The target is a BadM/Rrf2 family transcriptional regulator, with this sequence: MKLNQFTDLGLRTLIYLTQPNRETPFTIGEMASELNVSANHLVKVVHFLARQGWVNTTRGRNGGIVLAKDMLEYQLGTVIRILEERADNSNELVNCHSPECVLIRHCQLKSLLHSAMLNFFEYLNQYTLADAVNNPQSLSALWRIDSLDFPGRSL

Our starting minibinder is: SDDEEDFELFLWLVALAYIGDDDVLAAFLADGEPRDPRVRRLKRRLRRIAEELYREYYGEEHVPD

The two are predicted to dock like this:
């Protein structure tokens, strides 16, 4: 199972913005260069993060992007769920509607997978953005980074 | 309006993506018409880019003039 590219970039952006000892906000160009992603793609992601109130922009000389909240206020399960919902309108693990599944009225699989997804987000809500940056090995275990494949990297 | 504010935020993010010079960024945000013709051309170009990206990402529901 893989996170959508939008979700991955959203999380990596939030993690990037946690860097300590920075006196000036980050620019999109700087972030895109260091994250090795398209600046246009990052604009879309940061725009969504700003709409959620998760980042703020500052204007003027030395303007840029900062976290809007303390790292402890970002629950990982909530953040990931909202990012995945933006990336996928249905947030469904199985396609029972295109084409219409002939078993849809008699099948428990969709319900079971939905319940598992709710438990996945509930488990992750025991952790915050602060937890993600304080222990890189724990982040790898959470994300199974060695097996991640993000469609849309070829933007 | 909220839609205009949202697009202006998007336009600012586009500027942060394409402009690396702090003085040019400051000139980009200055009130009124920029005096430097190069900054004026840059603002028009970035606004066109932002309009095209915004339409691509969010459809034609709202694209400011």

The structures and binding effects here are all computed estimates, which experiments would have to confirm.

We begin with F10S, in the binder's first helix, and the prediction would seem to leave affinity far lower. The phenylalanine rests against the target's V43 and H47. With serine, the binder cannot be placed with confidence, which suggests that a small hydroxyl side chain is no substitute for the ring. The starting design remains the incumbent, our best so far.

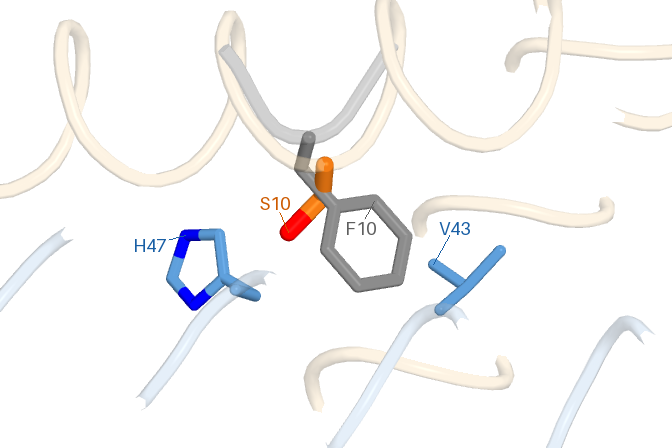
F10S beside target V43 and H47, with the old side chain gray, the new one orange and target residues blue. Only one of the repeated predictions is pictured each time, with dashes for its possible hydrogen bonds; the text counts only contacts that most of the models share.

The next candidate carries I49L, in the third helix, and its modelled complex is likely tighter than the incumbent's. Neither isoleucine nor leucine keeps steady contact with the target, so the contacts don't explain the gain. We carry I49L forward.

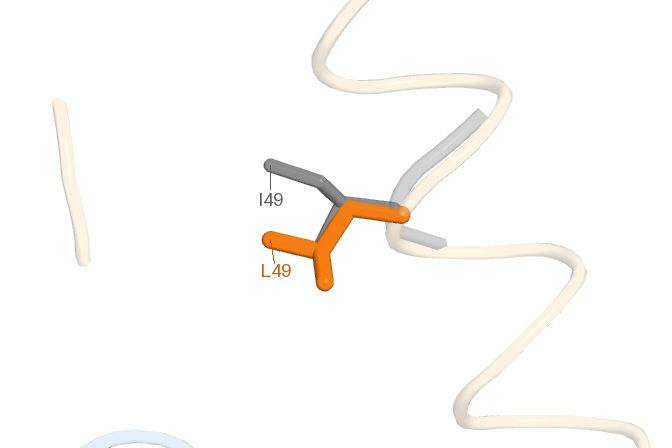
I49L, with no target residue near enough to draw.

L53Y, a turn further along, is predicted to make a far looser binder. Both side chains lie against target N40, but the mutation costs binder Y18 and Y57 their hydrogen bonds to that residue. The larger ring may crowd the site, and new contacts with the target's R61 and R86 apparently cannot compensate.

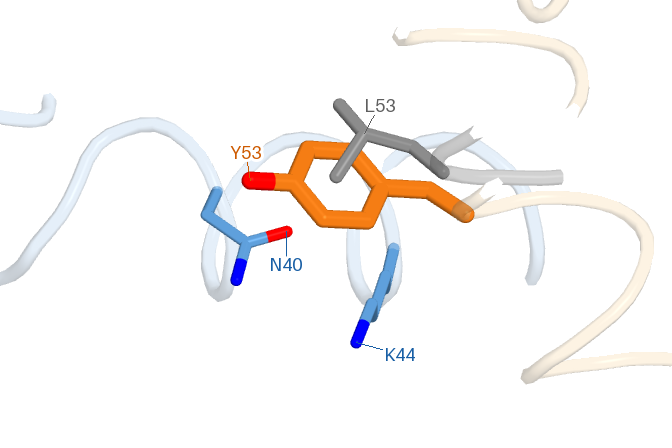
L53Y with target N40 and K44.

For Y18T, back in the first helix, the computed call is much worse. Tyrosine reaches out to hydrogen-bond with target N40, whereas threonine makes no lasting contact, and the binder's W12, L13 and L16 lose some packing too. Threonine has a hydroxyl, but presumably holds it too near the backbone to be useful.

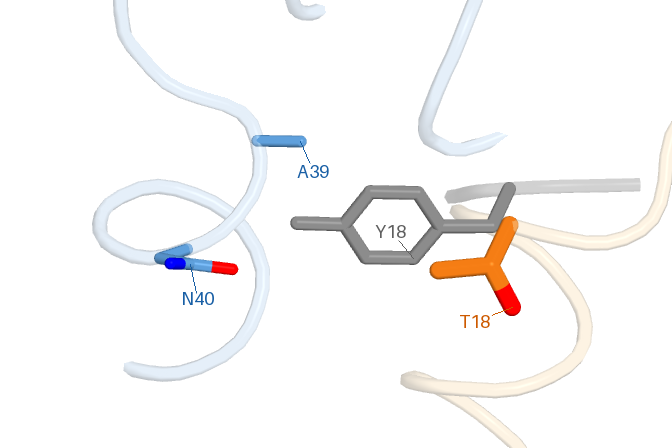
Y18T with target A39 and N40.

Put D6L on the binder, early in the same helix, and predicted binding is sharply down. Aspartate forms a salt bridge with target R51 and a side-chain hydrogen bond with target H47. Leucine touches both and keeps the backbone hydrogen bond to the histidine, but its hydrocarbon side chain cannot pair with either. This patch seems to want a polar, negative partner.

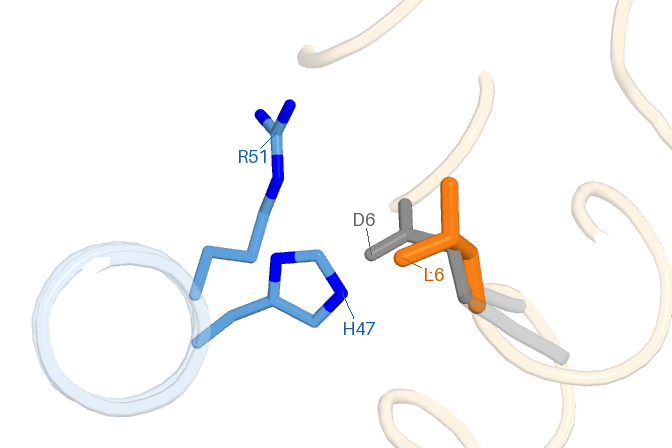
D6L with target H47 and R51.

From the modelling, it would seem that D22P, at the start of the second helix, leaves affinity higher. Aspartate only grazes the target's loop residues R61 and N62, while proline settles against R61. That packing, perhaps helped by proline's rigid backbone, appears to outweigh the binder's lost contacts with target G63 and T27. D22P joins I49L in the incumbent.

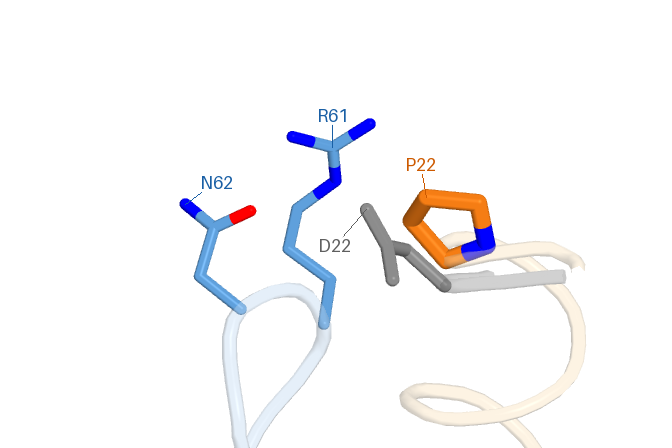
D22P with target R61 and N62.

With Y57G, in the third helix, the complex is expected to be far looser than the incumbent's. Tyrosine lies along target K44 and hydrogen-bonds to the backbone of target N40. The glycine candidate has no reliable placement, so we can only infer the cause: glycine removes the side chain and also tends to destabilize helices.

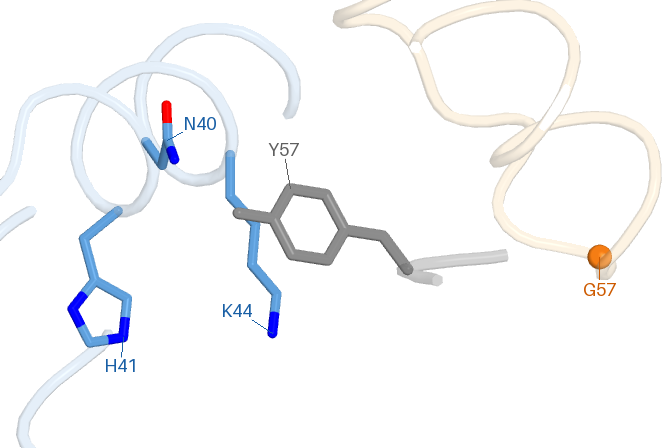
Y57G laid onto the earlier design's pose, with target N40, H41 and K44.

F10E, by prediction, makes the binder much looser than the incumbent. Glutamate replaces the ring that covers target V43 and H47, and no trustworthy bound arrangement emerges. Since a small polar residue and a longer charged one both fare badly, the likely need here is a broad nonpolar surface.

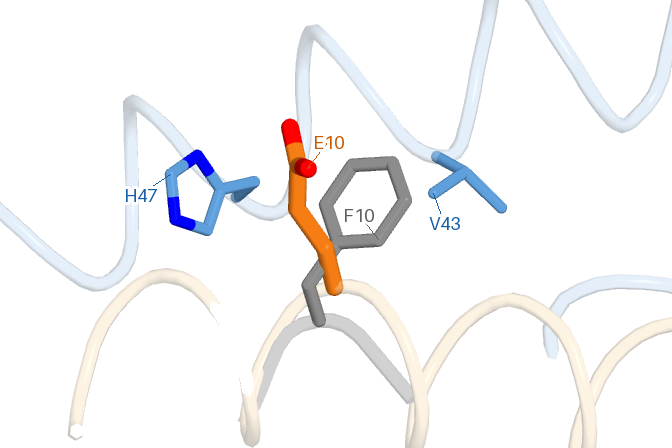
F10E with target V43 and H47.

On A26I, in the second helix, the modelled verdict is far worse. In the incumbent, this alanine sits against target R61. With isoleucine, the binder's position becomes uncertain, plausibly because a bulky, branched side chain cannot fit where a methyl group does.

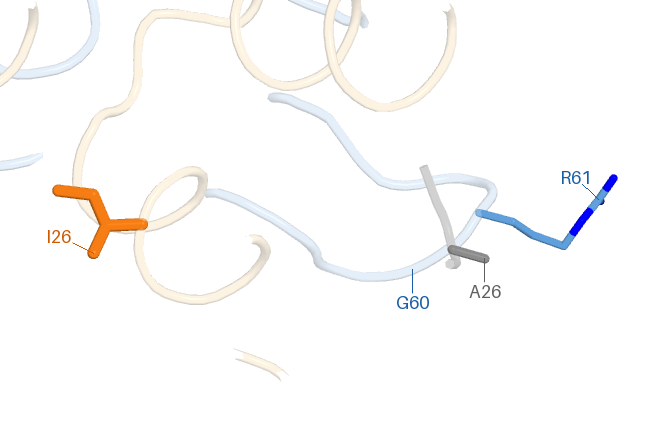
A26I laid onto the earlier design's pose, with target G60 and R61.

With L13N in the middle of the first helix, computed binding is down against the incumbent. Leucine nestles among the target's I28, V46 and H47. Asparagine keeps only I28 of these and adds a hydrogen bond to target T57, while binder W12 lets go of target T58. The polar bond seems a poor exchange for the lost packing.

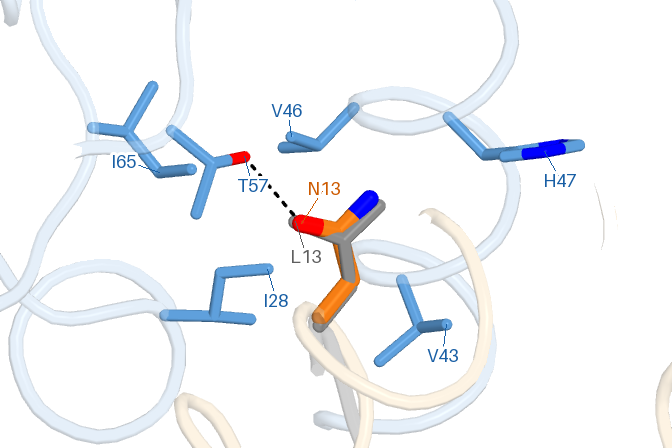
L13N among target I28, V46, H47 and T57.

It would seem that L16T, a turn along, leaves predicted affinity lower. Leucine's backbone hydrogen-bonds to target I28 and G29, and its side chain fits against target I28, G64 and I65. Threonine still finds hydrogen bonds there, but trades that packing for contact with target T27. Binder W12 and L29 also lose contacts. The larger hydrophobic side chain probably helps seat this whole region.

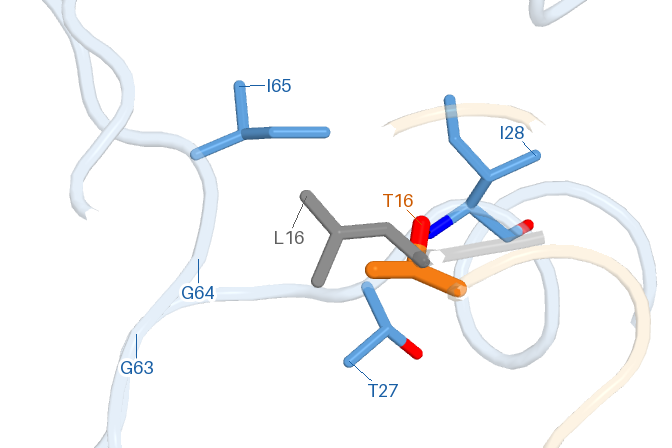
L16T with target T27, I28, G64 and I65.

The modelled complex bearing W12D, also in the first helix, is likely no different in strength from the incumbent's. Tryptophan spreads over target T57, T58 and R59, hydrogen-bonding to the backbone of T58. Aspartate instead forms a salt bridge with target R59, as does binder D31. Charge pairing may offset the lost surface, and the incumbent keeps W12.

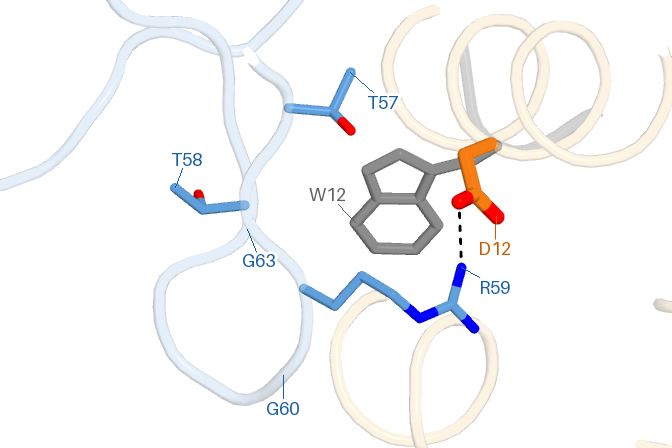
W12D with target T57, T58 and R59.

Y58W, in the third helix, is expected to make the binder neither tighter nor looser. Both rings lean on target H47 and R51. The tyrosine's hydrogen bond to that histidine disappears, while other binder residues gain contact with target V43 and K44. Either the bond matters little or those gains balance it. We keep Y58.

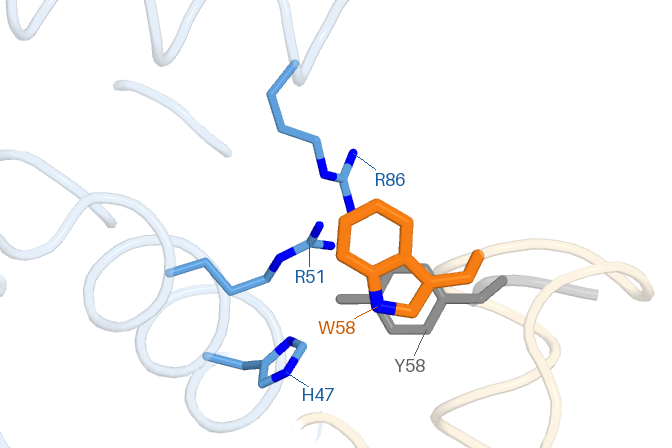
Y58W with target H47, R51 and R86.

For W12Q, the computed call is no real difference. Glutamine gives up the tryptophan's contacts and hydrogen-bonds to target T57. Elsewhere, the binder picks up packing with target A50, G60 and G63, though its L29 leaves target R59. Position 12 apparently has several ways to serve, and again the incumbent stays.

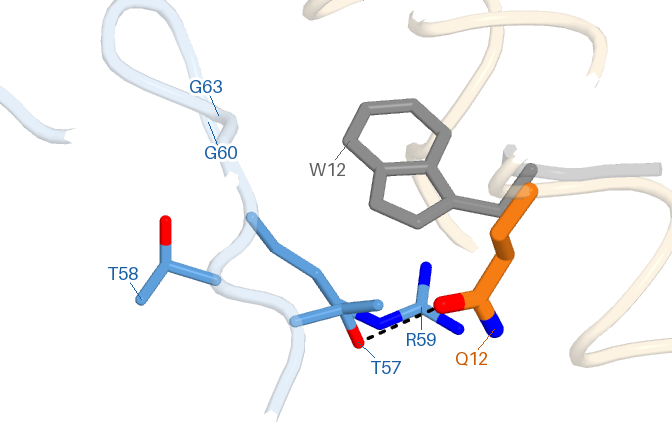
W12Q with target T57, T58 and R59.

Place P22Y on the binder, and predicted binding falls steeply. Tyrosine still touches target R61, but the binder shifts, with its W12 parting from target T58 and its L29 from target R59. Touching the arginine is evidently not enough. Taken with the aspartate result, this suggests a spot suited to proline's compact, rigid ring.

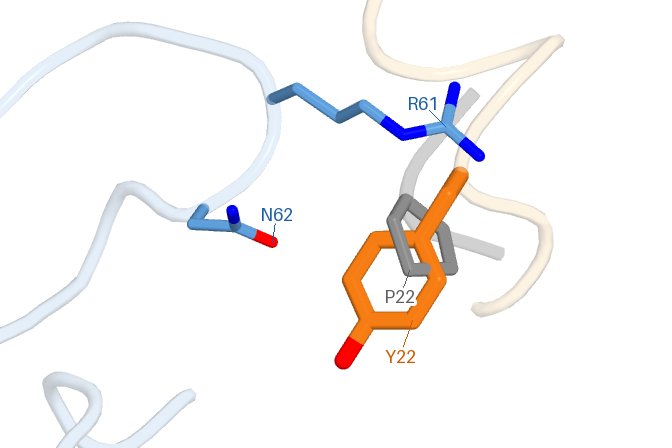
P22Y with target R61 and N62.

Y57E would seem, in the prediction, to leave affinity higher. Glutamate gives up tyrosine's hydrogen bond to the backbone of target N40, but stays against target K44 and adds a salt bridge to target R86. The binder's F10 and L53 now also reach that lysine, and its V14 meets target V43. Unlike glycine, glutamate keeps a side chain here, and its charge probably suits these basic neighbours. Y57E enters the incumbent.

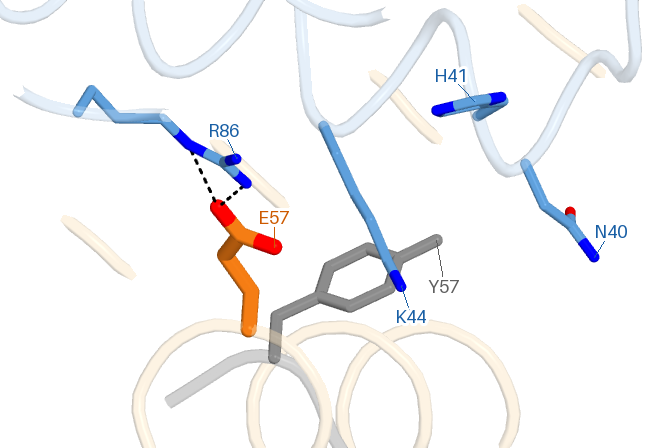
Y57E with target N40, K44 and R86.

With L13A, the computed complex is likely looser than the incumbent's. Where leucine fills the space by target I28, V46 and H47, alanine only brushes target I28 and V43. Binder E57 also loses its packing against target K44. As with asparagine, the likely trouble is too little hydrophobic bulk, so L13 stays.

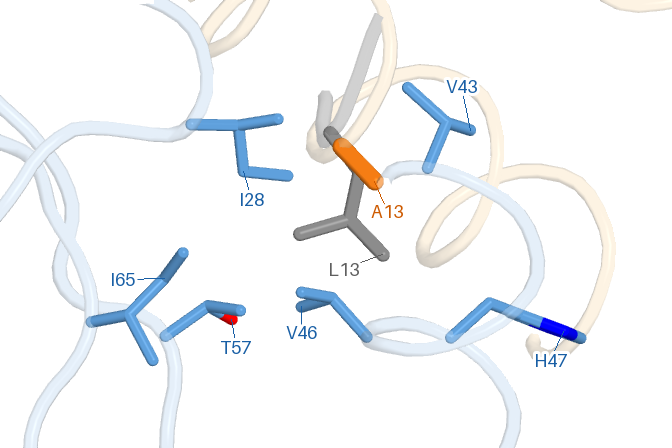
L13A among target I28, V43, V46 and H47.

The best design in the series combines I49L, D22P and Y57E. Its interface is modelled with confidence, and it is predicted to bind far better than the start. Its sequence is: SDDEEDFELFLWLVALAYIGDPDVLAAFLADGEPRDPRVRRLKRRLRRLAEELYREEYGEEHVPD

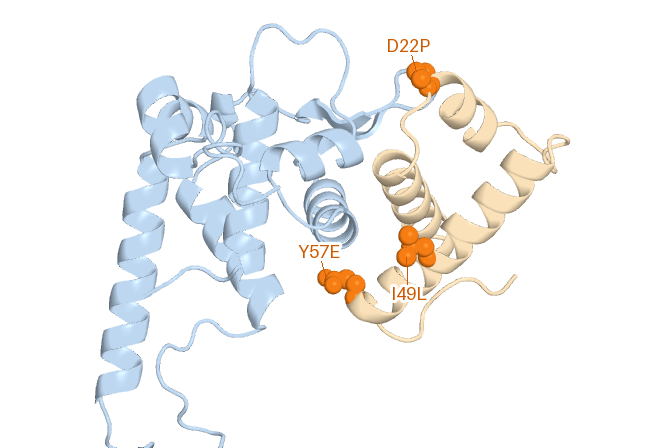
The whole final complex, with the target pale blue, the binder pale orange, and the side chains changed by D22P, I49L and Y57E as orange spheres.

So what does this target want? The predictions favor a hydrophobic face on the binder's first helix, with F10 over target V43 and H47, and L13 and L16 around target I28. Smaller or more polar replacements fare worse at each. Flanking that face, they favor an acidic binder D6 for target H47 and R51, and the long reach of binder Y18 toward target N40.

Against the target's R61 loop, they favor compact residues, the binder's P22 and A26. In the third helix, they prefer leucine at 49 and 53, and glutamate at 57 facing target K44 and R86. There is freedom at binder position 12, where tryptophan, aspartate and glutamine rank alike, and at 58, where tyrosine and tryptophan do. What the predictions warn against is stripping the hydrophobic face, removing its polar flanks, putting glycine at 57, or adding bulk at 22, 26 or 53.